# Tuning a minibinder against a YlxR family protein

The target is a YlxR family protein from a Deltaproteobacteria bacterium: MTRGARAGRTKPSEPQRRCVGCRKVRPRRELLRLVAENGETAPGLGRPGRGCWICRDEGCAREALKRREIPRALKGKAAAPTLDRLLGWMDLGSLDADGGSRLKS

The starting binder is a helical miniprotein of 75 residues: MKRKEAEKIIKEFVYYKDYGDPDKMIDIMQDQAEKMPAEEGEEIMDLAYEYYLNKSPENQELIKEEILELLLLIP

Modelled complex:
């Protein structure tokens, strides 16, 4: 940003966001964005509007779901996802048909 | 947005950082970002998090000035 650079302040090298699971602030690229869509939580890639962010980590998924942090962050506009769906969006699924892991839908 | 309105928003944002409620702090600025085109909304949220992380009073004042400039662009 040119105005910040003009003032000479030190900036993070990349945008930061806070995980709703572990509450750590991390580079945005490391986090999954979630948004409300038609009353449900959905991945937010490329979508405008309010979102929340979560590490691509099963521990963070479980903590956020246990504490109901996702509906809170989305202002109650979306039901929380199931764990299986959330892990699928994180690419942390169970076994799949190709001999790897796969999440159930 | 009028300057006095923007300054009030920034005061509330700073208050919740000092209070120790980063969720409310971020929520305040997220409400404003939603009134902007996507690019400016991303920019103001980047600044909000930068403010949260920065420990330098001088840098914090500069970040608040950049936030003010973006808020003034809201119709």
């Amino acid at each position: 940003m040119t105005r910040g650079a003009r003032a000479g302040r030190t900036k993070p090298s990349e945008p930061q966001r806070r995980c709703v699971g572990c509450r750590k602030v991390r580079p945005r690229r490391e986090l999954l964005r979630l948004v409300a869509e038609n009353g449900e939580t959905a991945p937010g890639l490329g979508r405008p509007g309010r979102g929340c962010w979560i590490c691509r980590d099963e521990g963070c998924a479980r903590e956020a779901l246990k504490r109901r942090e996702i509906p809170r962050a989305l202002k109650g506009k979306a039901a929380a996802p199931t764990l299986d769906r959330l892990l699928g969006w994180m690419d942390l699924g169970s076994l799949d048909a190709d001999g790897g892991s796969r999440l159930k839908s | 947005m009028k300057r006095k309105e923007a300054e009030k928003i920034i005061k509330e944002f700073v208050y919740y950082k000092d209070y120790g409620d980063p969720d409310k702090m971020i929520d305040i600025m997220q409400d404003q970002a939603e009134k902007m085109p996507a690019e400016e909304g991303e920019e103001i949220m980047d600044l909000a998090y930068e403010y949260y992380l920065n420990k330098s009073p001088e840098n914090q004042e500069l970040i608040k000035e950049e936030i003010l400039e973006l808020l003034l662009l809201i119709p």

The target's site is rich in positive charge. It includes an N-terminal loop around Arg9 and Thr10, a strand running from Gln16 to Arg18, and the nearby Arg28, Arg50 and Lys75. The binder faces it with helices 2, 3 and 4.

Every structure and binding outcome here comes from computation, and none has been measured. Each step mutates the working design, the best binder so far, and is compared with it.

## 1. Y52H/E66D

The binder's Tyr52 rests against the target's Val25, while Glu66 forms a salt bridge with Arg9 and a hydrogen bond to the Gly4 backbone. Does Y52H/E66D hurt binding?

Yes, it hurts predicted binding. His52 only grazes the target's Arg18, and Asp66 pairs with Arg6 and Arg9 but leaves Gly4. These contacts do not reveal which mutation is responsible. The starting binder remains the working design.

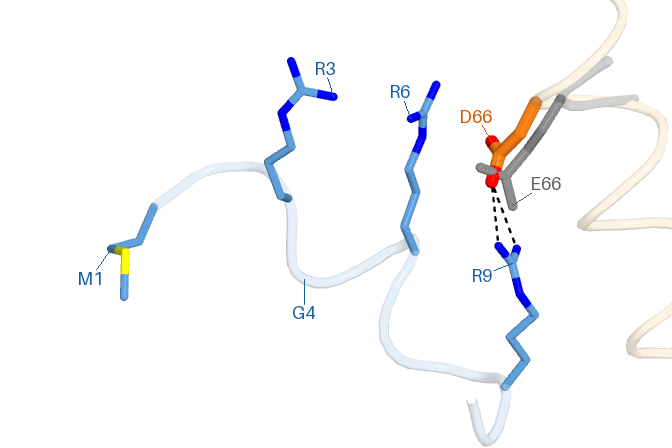
E66D near the target's Arg3, Gly4, Arg6 and Arg9, with the old side chain gray, the new one orange and target residues blue. In every panel, a dashed line is a polar contact in that particular model; the text counts only contacts that most of the models share.

## 2. D46A/I63S

On helix 3, Asp46 touches the target's Pro15 and pairs with Arg17. On helix 4, Ile63 lies against Arg9. How would D46A/I63S change the binder's engagement with the target?

It greatly weakens predicted engagement, leaving no reliable binding arrangement. Alanine cannot form a salt bridge and serine offers little nonpolar surface, so either loss could matter. Both mutations are dropped.

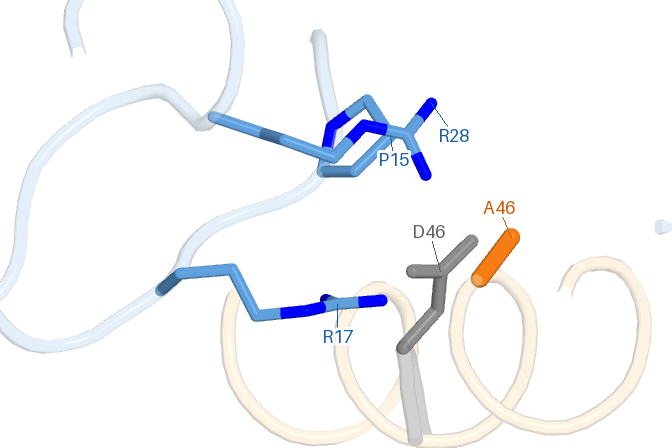
D46A, laid onto the earlier pose, near the target's Pro15, Arg17 and Arg28.

## 3. E50M/L53S

The binder's Glu50 pairs with the target's Arg9 and touches Lys11 and Pro12, while Leu53 covers Gln16 and Val25. Judge the E50M/L53S variant: does binding drop?

Yes, it is predicted to drop, and the variant is set aside. Met50 settles against Thr10 and Pro12, but Ser53 finds no lasting partner, and the binder's Asn59 and Ile63 leave Arg9. Serine may be too small to replace leucine's packing.

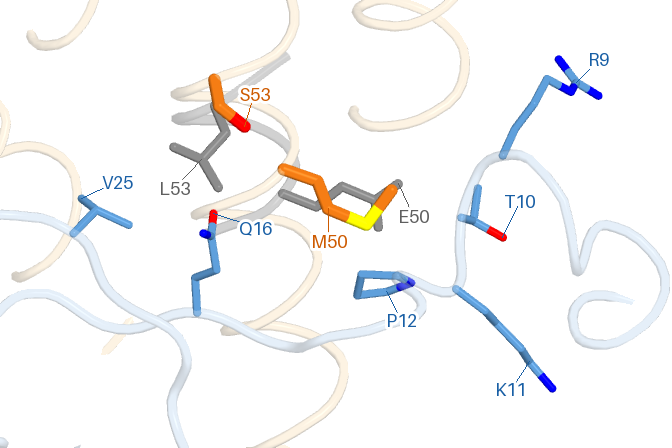
E50M/L53S near the target's Arg9 to Pro12, Gln16 and Val25.

## 4. D27N/E42F/N59E

The binder's Asp27 forms salt bridges with the target's Arg50 and Lys75, as Glu42 does with Arg17 and Arg28. Asn59 touches Arg9. Does D27N/E42F/N59E hurt binding?

Yes, predicted binding suffers badly, and no trustworthy complex emerges. A bulky, uncharged phenylalanine between arginines is a plausible cause, though this step cannot separate the mutations. The working design stands.

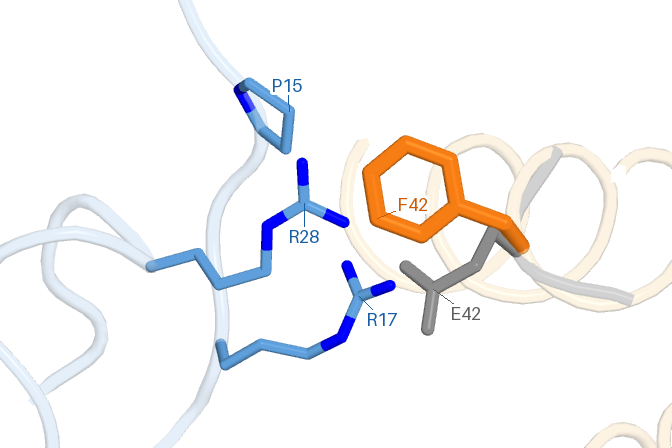
E42F, laid onto the earlier pose, near the target's Pro15, Arg17 and Arg28.

## 5. Y49K/E66R/E69N

The binder's Tyr49 lies along the target's Gln16, Arg17 and Arg18. Glu66 holds Arg9 and Gly4, and Glu69 brushes Arg3. How would Y49K/E66R/E69N change engagement?

It weakens modelled engagement so much that the binder's placement becomes uncertain. The variant gives up an aromatic ring and brings positive charges toward arginines, which probably repel them. It is discarded.

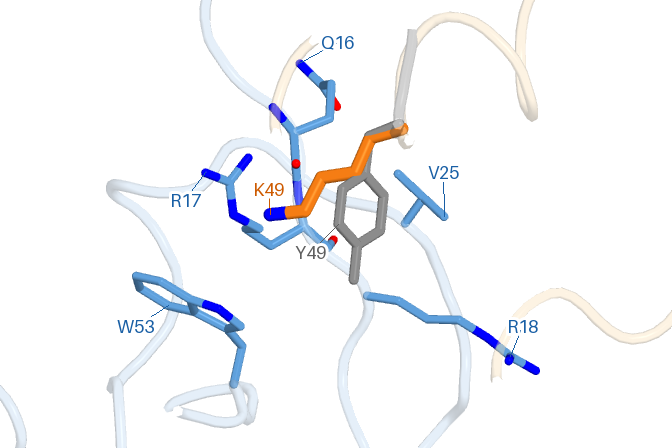
Y49K, laid onto the earlier pose, near the target's Gln16 to Arg18, Val25 and Trp53.

## 6. E50D/N59Q/E66D

The binder's Glu50, Asn59 and Glu66 all meet the target's Arg9. Glu50 also touches Lys11 and Pro12, and Glu66 reaches Gly4. Judge E50D/N59Q/E66D: does binding drop?

No, it holds about steady in the prediction. Both aspartates still pair with Arg9, and Gln59 adds hydrogen bonds to the backbone of Gly8 and Thr10. Keeping the charges may be enough for this loop to accept different lengths. With no clear gain, the working design is unchanged.

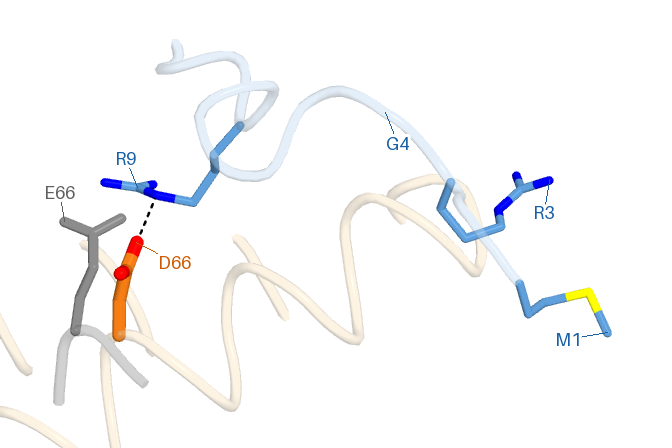
E66D near the target's Met1, Arg3, Gly4 and Arg9.

## 7. Q30E/E50K

The binder's Gln30 leans on the target's Arg50, while its Glu50 pairs with Arg9 and touches Lys11 and Pro12. Does Q30E/E50K hurt binding?

No, it is predicted to help, and this becomes the working design. Glu30 only skims Arg50 and Gly51. Lys50 hydrogen-bonds to Thr10 and the Lys11 backbone, and the binder's Asn59, Leu62 and Ile63 gather against Thr10.

A lysine can donate hydrogen bonds even within a positive site, and here it may seat the loop differently. Glu30's added negative charge could also contribute.

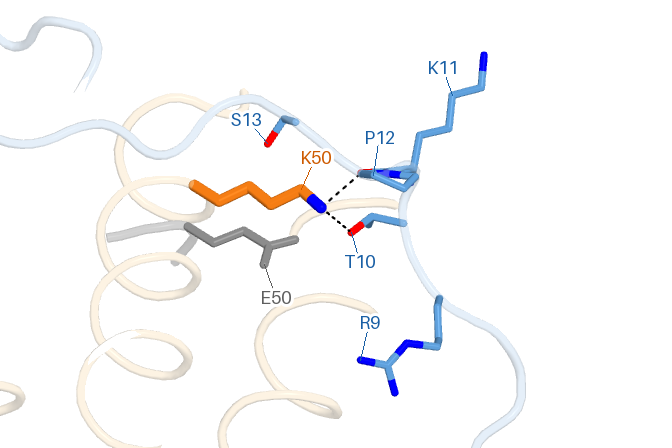
E50K beside the target's loop from Arg9 to Ser13.

## 8. N59E

The binder's Asn59 now rests against the target's Thr10. How would N59E change engagement?

It leaves predicted engagement essentially unchanged. Glu59 makes only slight contact with Thr10, while the binder's Glu66 gains a hydrogen bond to that residue's backbone. The new acid forms no salt bridge, which may explain the lack of benefit. Asn59 stays for now.

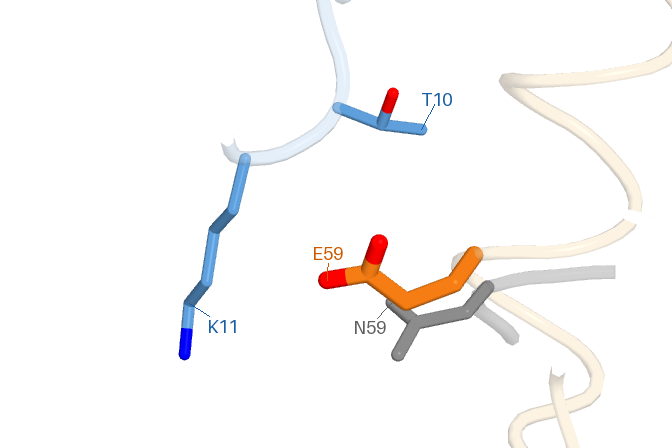
N59E near the target's Thr10 and Lys11.

## 9. Y52D

In the working design, Tyr52 has only a glancing contact with the target's Val25. Judge the Y52D variant: does binding drop?

No, predicted binding climbs, and Y52D is carried forward. Asp52 itself just brushes Arg18. Elsewhere, the binder's Asp23 gains a salt bridge with the target's Arg23, and Glu34 meets Gly49. The ring was apparently contributing little by this point, and a negative charge may better suit the arginine-rich surroundings.

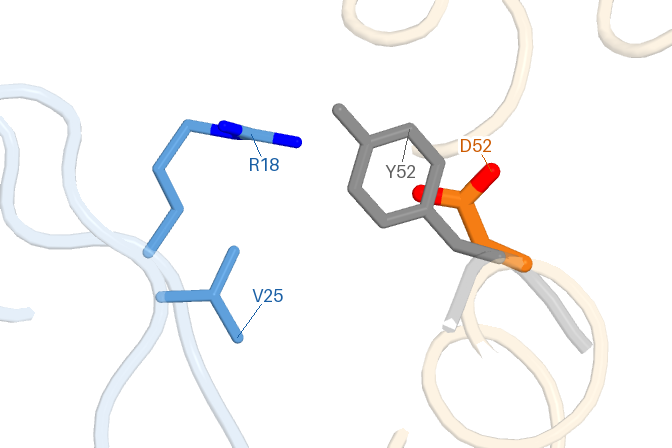
Y52D near the target's Arg18 and Val25.

## 10. M25A/D27E

The binder's Met25 has no lasting contact with the target, whereas Asp27 bridges Arg50 and Lys75. Does M25A/D27E hurt binding?

Yes, it hurts predicted binding severely, so neither mutation is kept. Glu27 retains Lys75 but loses Arg50, and the binder's Glu66 loses its salt bridge with Arg9. The longer acid may fit poorly between its partners. Ala25 still makes no steady contact, though it could disturb the binder's own packing.

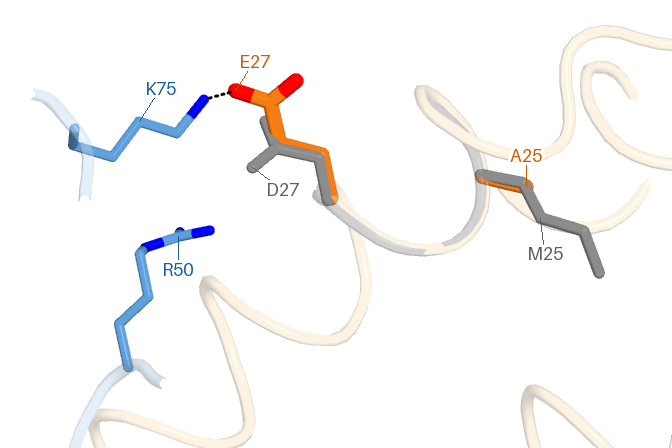
M25A/D27E with the target's Arg50 and Lys75.

## 11. D27E/M45E/N59E

The binder's Asp27 again starts out paired with the target's Arg50 and Lys75. Met45 grazes Arg17, and Asn59 touches Thr10. How would D27E/M45E/N59E change engagement?

It weakens computed engagement, and the working design stands. Glu45 gains a salt bridge with Arg17, but Glu27 once more holds only Lys75, and Glu66 lets go of Arg9. The repeated pattern suggests that geometry at position 27 matters more than extra negative charge.

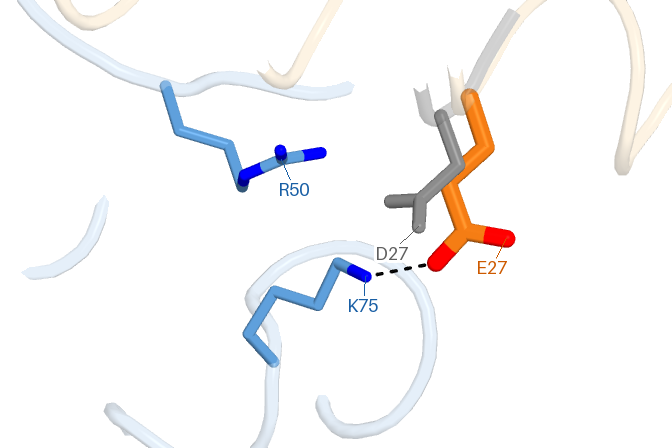
D27E near the target's Arg50 and Lys75.

## 12. D27N/N59E/I74L

Asp27 pairs with the target's Arg50 and Lys75, Asn59 touches Thr10, and Ile74, in the binder's tail, has no steady partner. Judge D27N/N59E/I74L: does binding drop?

No, it climbs in the prediction, giving a new working design. Asn27, similar in size to aspartate, hydrogen-bonds to both Arg50 and Lys75. Glu59 lies against Thr10, Glu66 hydrogen-bonds to that threonine, and Leu74 stays clear of the target.

The gain cannot be assigned to one mutation. However, tolerance of D27N and N59E here points to E42F as the likely problem in step 4.

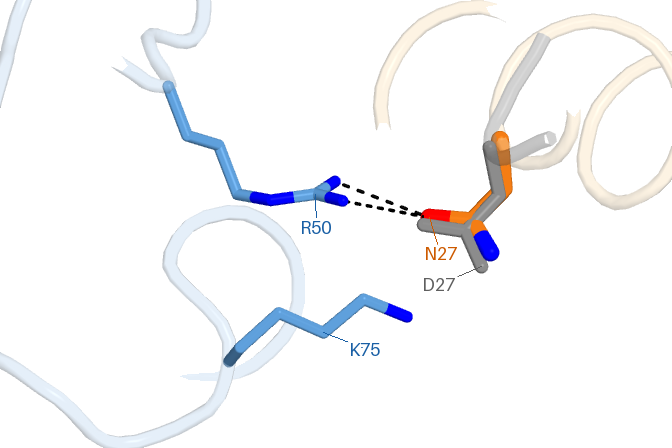
D27N near the target's Arg50 and Lys75.

## 13. D23Y/E34L

The binder's Asp23 pairs with the target's Arg23, while Glu34 lies against Gly49 and forms a salt bridge with Arg50. Does D23Y/E34L hurt binding?

Yes, the predicted loss is large, and the variant is dropped. Tyr23 and Leu34 touch the same partners, but neither can form a salt bridge. Packing alone seems a poor substitute for charge pairing along this part of helix 2.

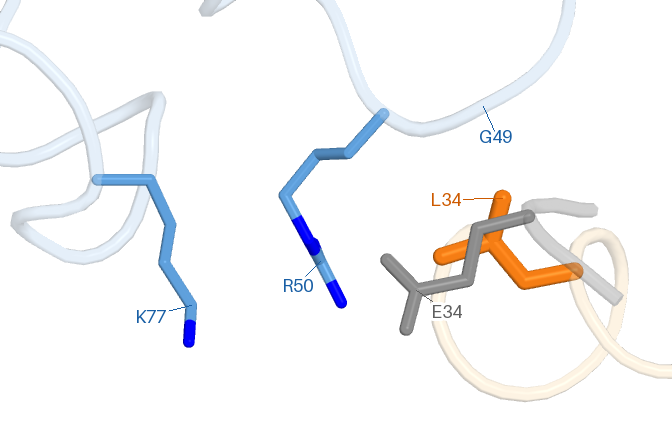
E34L near the target's Gly49, Arg50 and Lys77.

## 14. D23S/D31R/K50E

The binder's Asp23 and Asp31 pair with the target's Arg23 and Arg50, respectively, and its Lys50 hydrogen-bonds to Thr10 and Lys11. How would D23S/D31R/K50E change engagement?

It sharply weakens predicted engagement, and none of it is kept. Ser23 retains a hydrogen bond to Arg23, while Arg31 hardly meets the target's Arg50, which probably repels it. Glu50 returns to Arg9, and Leu62 leaves Thr10, reversing part of the rearrangement from step 7.

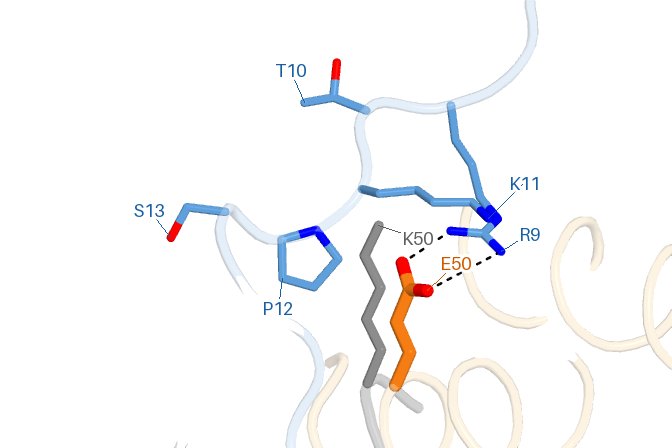
K50E beside the target's loop from Arg9 to Ser13.

## 15. E30Y/L53V/E59H

The binder's Glu30 now touches the target's Arg50 and hydrogen-bonds to the Gly51 backbone. Leu53 rests on Gln16, and Glu59 on Thr10. Judge E30Y/L53V/E59H: does binding drop?

Yes, modelled binding drops steeply, so the working design stands. Tyr30 preserves the old contacts without the charge, Val53 shifts to Val25, and His59 loses hold of the target. Ile63 also leaves Thr10, and Asn27 leaves Lys75. The loss may be spread across several positions.

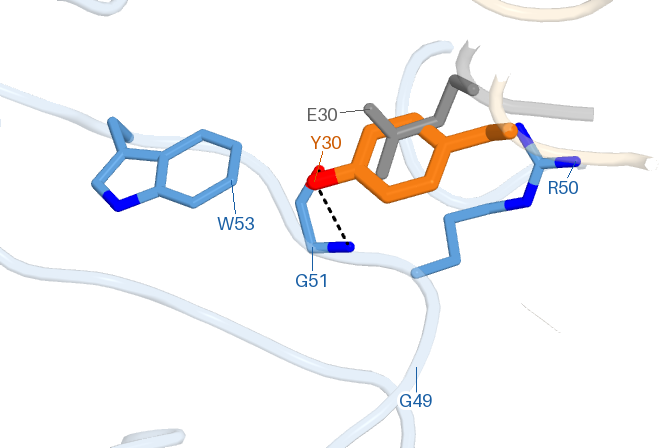
E30Y near the target's Gly49, Arg50, Gly51 and Trp53.

## 16. E34P/E59K/E66Q

The binder's Glu34 pairs with the target's Arg50, and Glu59 touches Thr10. Glu66 now bridges Arg3 and Arg9 while hydrogen-bonding to Thr10. Does E34P/E59K/E66Q hurt binding?

Yes, predicted binding is far weaker, and the binder shifts position. Pro34 still touches Gly49 and Arg50, but lacks the charge and may strain helix 2. Neither Lys59 nor Gln66 holds the loop, probably because its arginines favor acids. The variant is discarded.

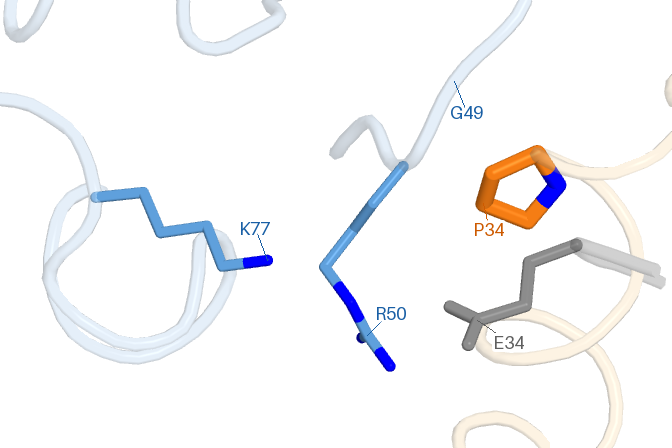
E34P near the target's Gly49, Arg50 and Lys77.

## 17. M45D/E59Q/E66R

The binder's Met45 brushes the target's Arg17, Glu59 touches Thr10, and Glu66 ties together Arg3, Arg9 and Thr10. How would M45D/E59Q/E66R change engagement?

It weakens expected engagement greatly, and the variant is set aside. Asp45 still only brushes Arg17. The binder moves, Gln59 and Arg66 have no lasting partners, and Lys50 loses its hydrogen bonds. As in step 5, reversing the charge at position 66 plausibly repels the target's loop.

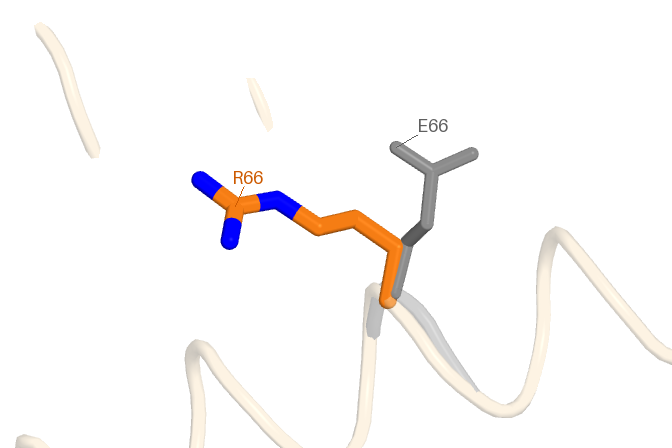
E66R, with the old binder laid onto the new pose and no target residue near enough to draw.

## 18. N27T/E42D/L62K

The binder's Asn27 hydrogen-bonds to the target's Arg50 and Lys75. Glu42 pairs with Arg28 and bonds through its backbone to Arg17, while Leu62 covers Gly8 and Thr10. Judge N27T/E42D/L62K: does binding drop?

Yes, it drops heavily in the prediction, and the mutations are not kept. In a shifted complex, Thr27 turns to Arg18, Lys62 has no steady contact, and Glu30 and Glu34 lose contacts with Arg50. Asp42 still pairs with Arg17 and Arg28, so the other mutations are likelier causes, though none is tested alone.

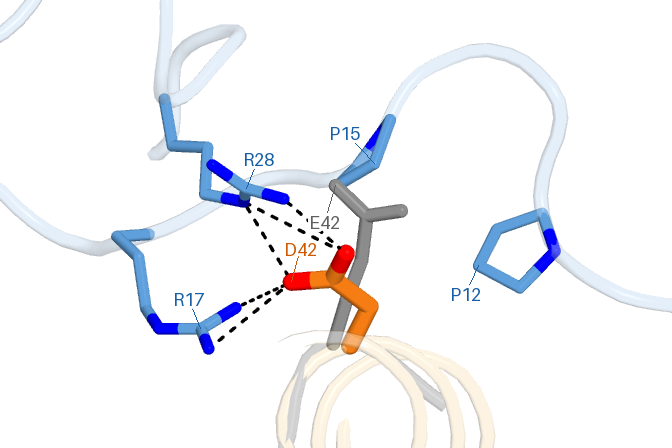
E42D, with the old binder laid onto the new pose, near the target's Pro12, Pro15, Arg17 and Arg28.

## What the predictions favor

The best design overall comes from step 12 and carries D27N/Q30E/E50K/Y52D/N59E/I74L: MKRKEAEKIIKEFVYYKDYGDPDKMINIMEDQAEKMPAEEGEEIMDLAYKYDLNKSPEEQELIKEEILELLLLLP

Its interface is modelled with confidence, and its predicted binding is far better than that of the starting binder.

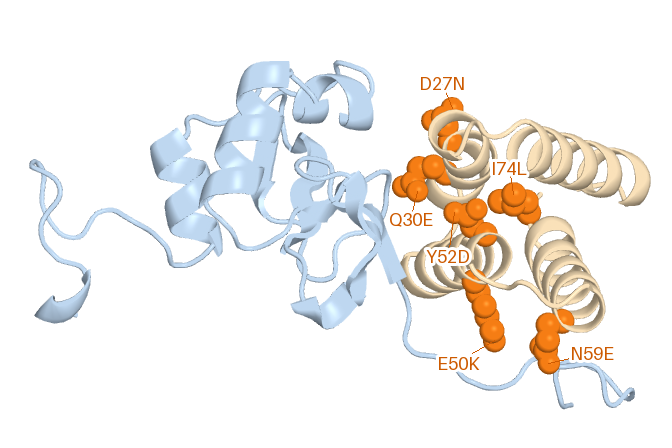
The final complex, with the target pale blue, the binder pale orange and side chains that differ from the start as orange spheres.

The predictions favor acids placed against the target's arginines: the binder's Asp23 at Arg23, Asp31 and Glu34 at Arg50, Glu42 and Asp46 around Arg17 and Arg28, and Glu66 and Glu69 at the N-terminal loop. Glu30 also sits against Arg50. Position 27 seems to need a short side chain, asparagine or aspartate, that meets both Arg50 and Lys75.

Between these acids, the binder's Tyr49 and Leu53 cover the target's strand around Gln16, while Leu62 and Ile63 supply nonpolar surface for Thr10. Lys50 is the notable positive residue, donating hydrogen bonds to that same loop. Position 52 favors aspartate over a little-used tyrosine, the only gain traced to a single mutation.

Since most mutations come in groups, the warnings are inferences. The predictions discourage replacing paired acids with nonpolar or positive side chains, particularly at 34, 42 and 66, lengthening position 27 to glutamate, and shrinking or charging the residues that supply packing.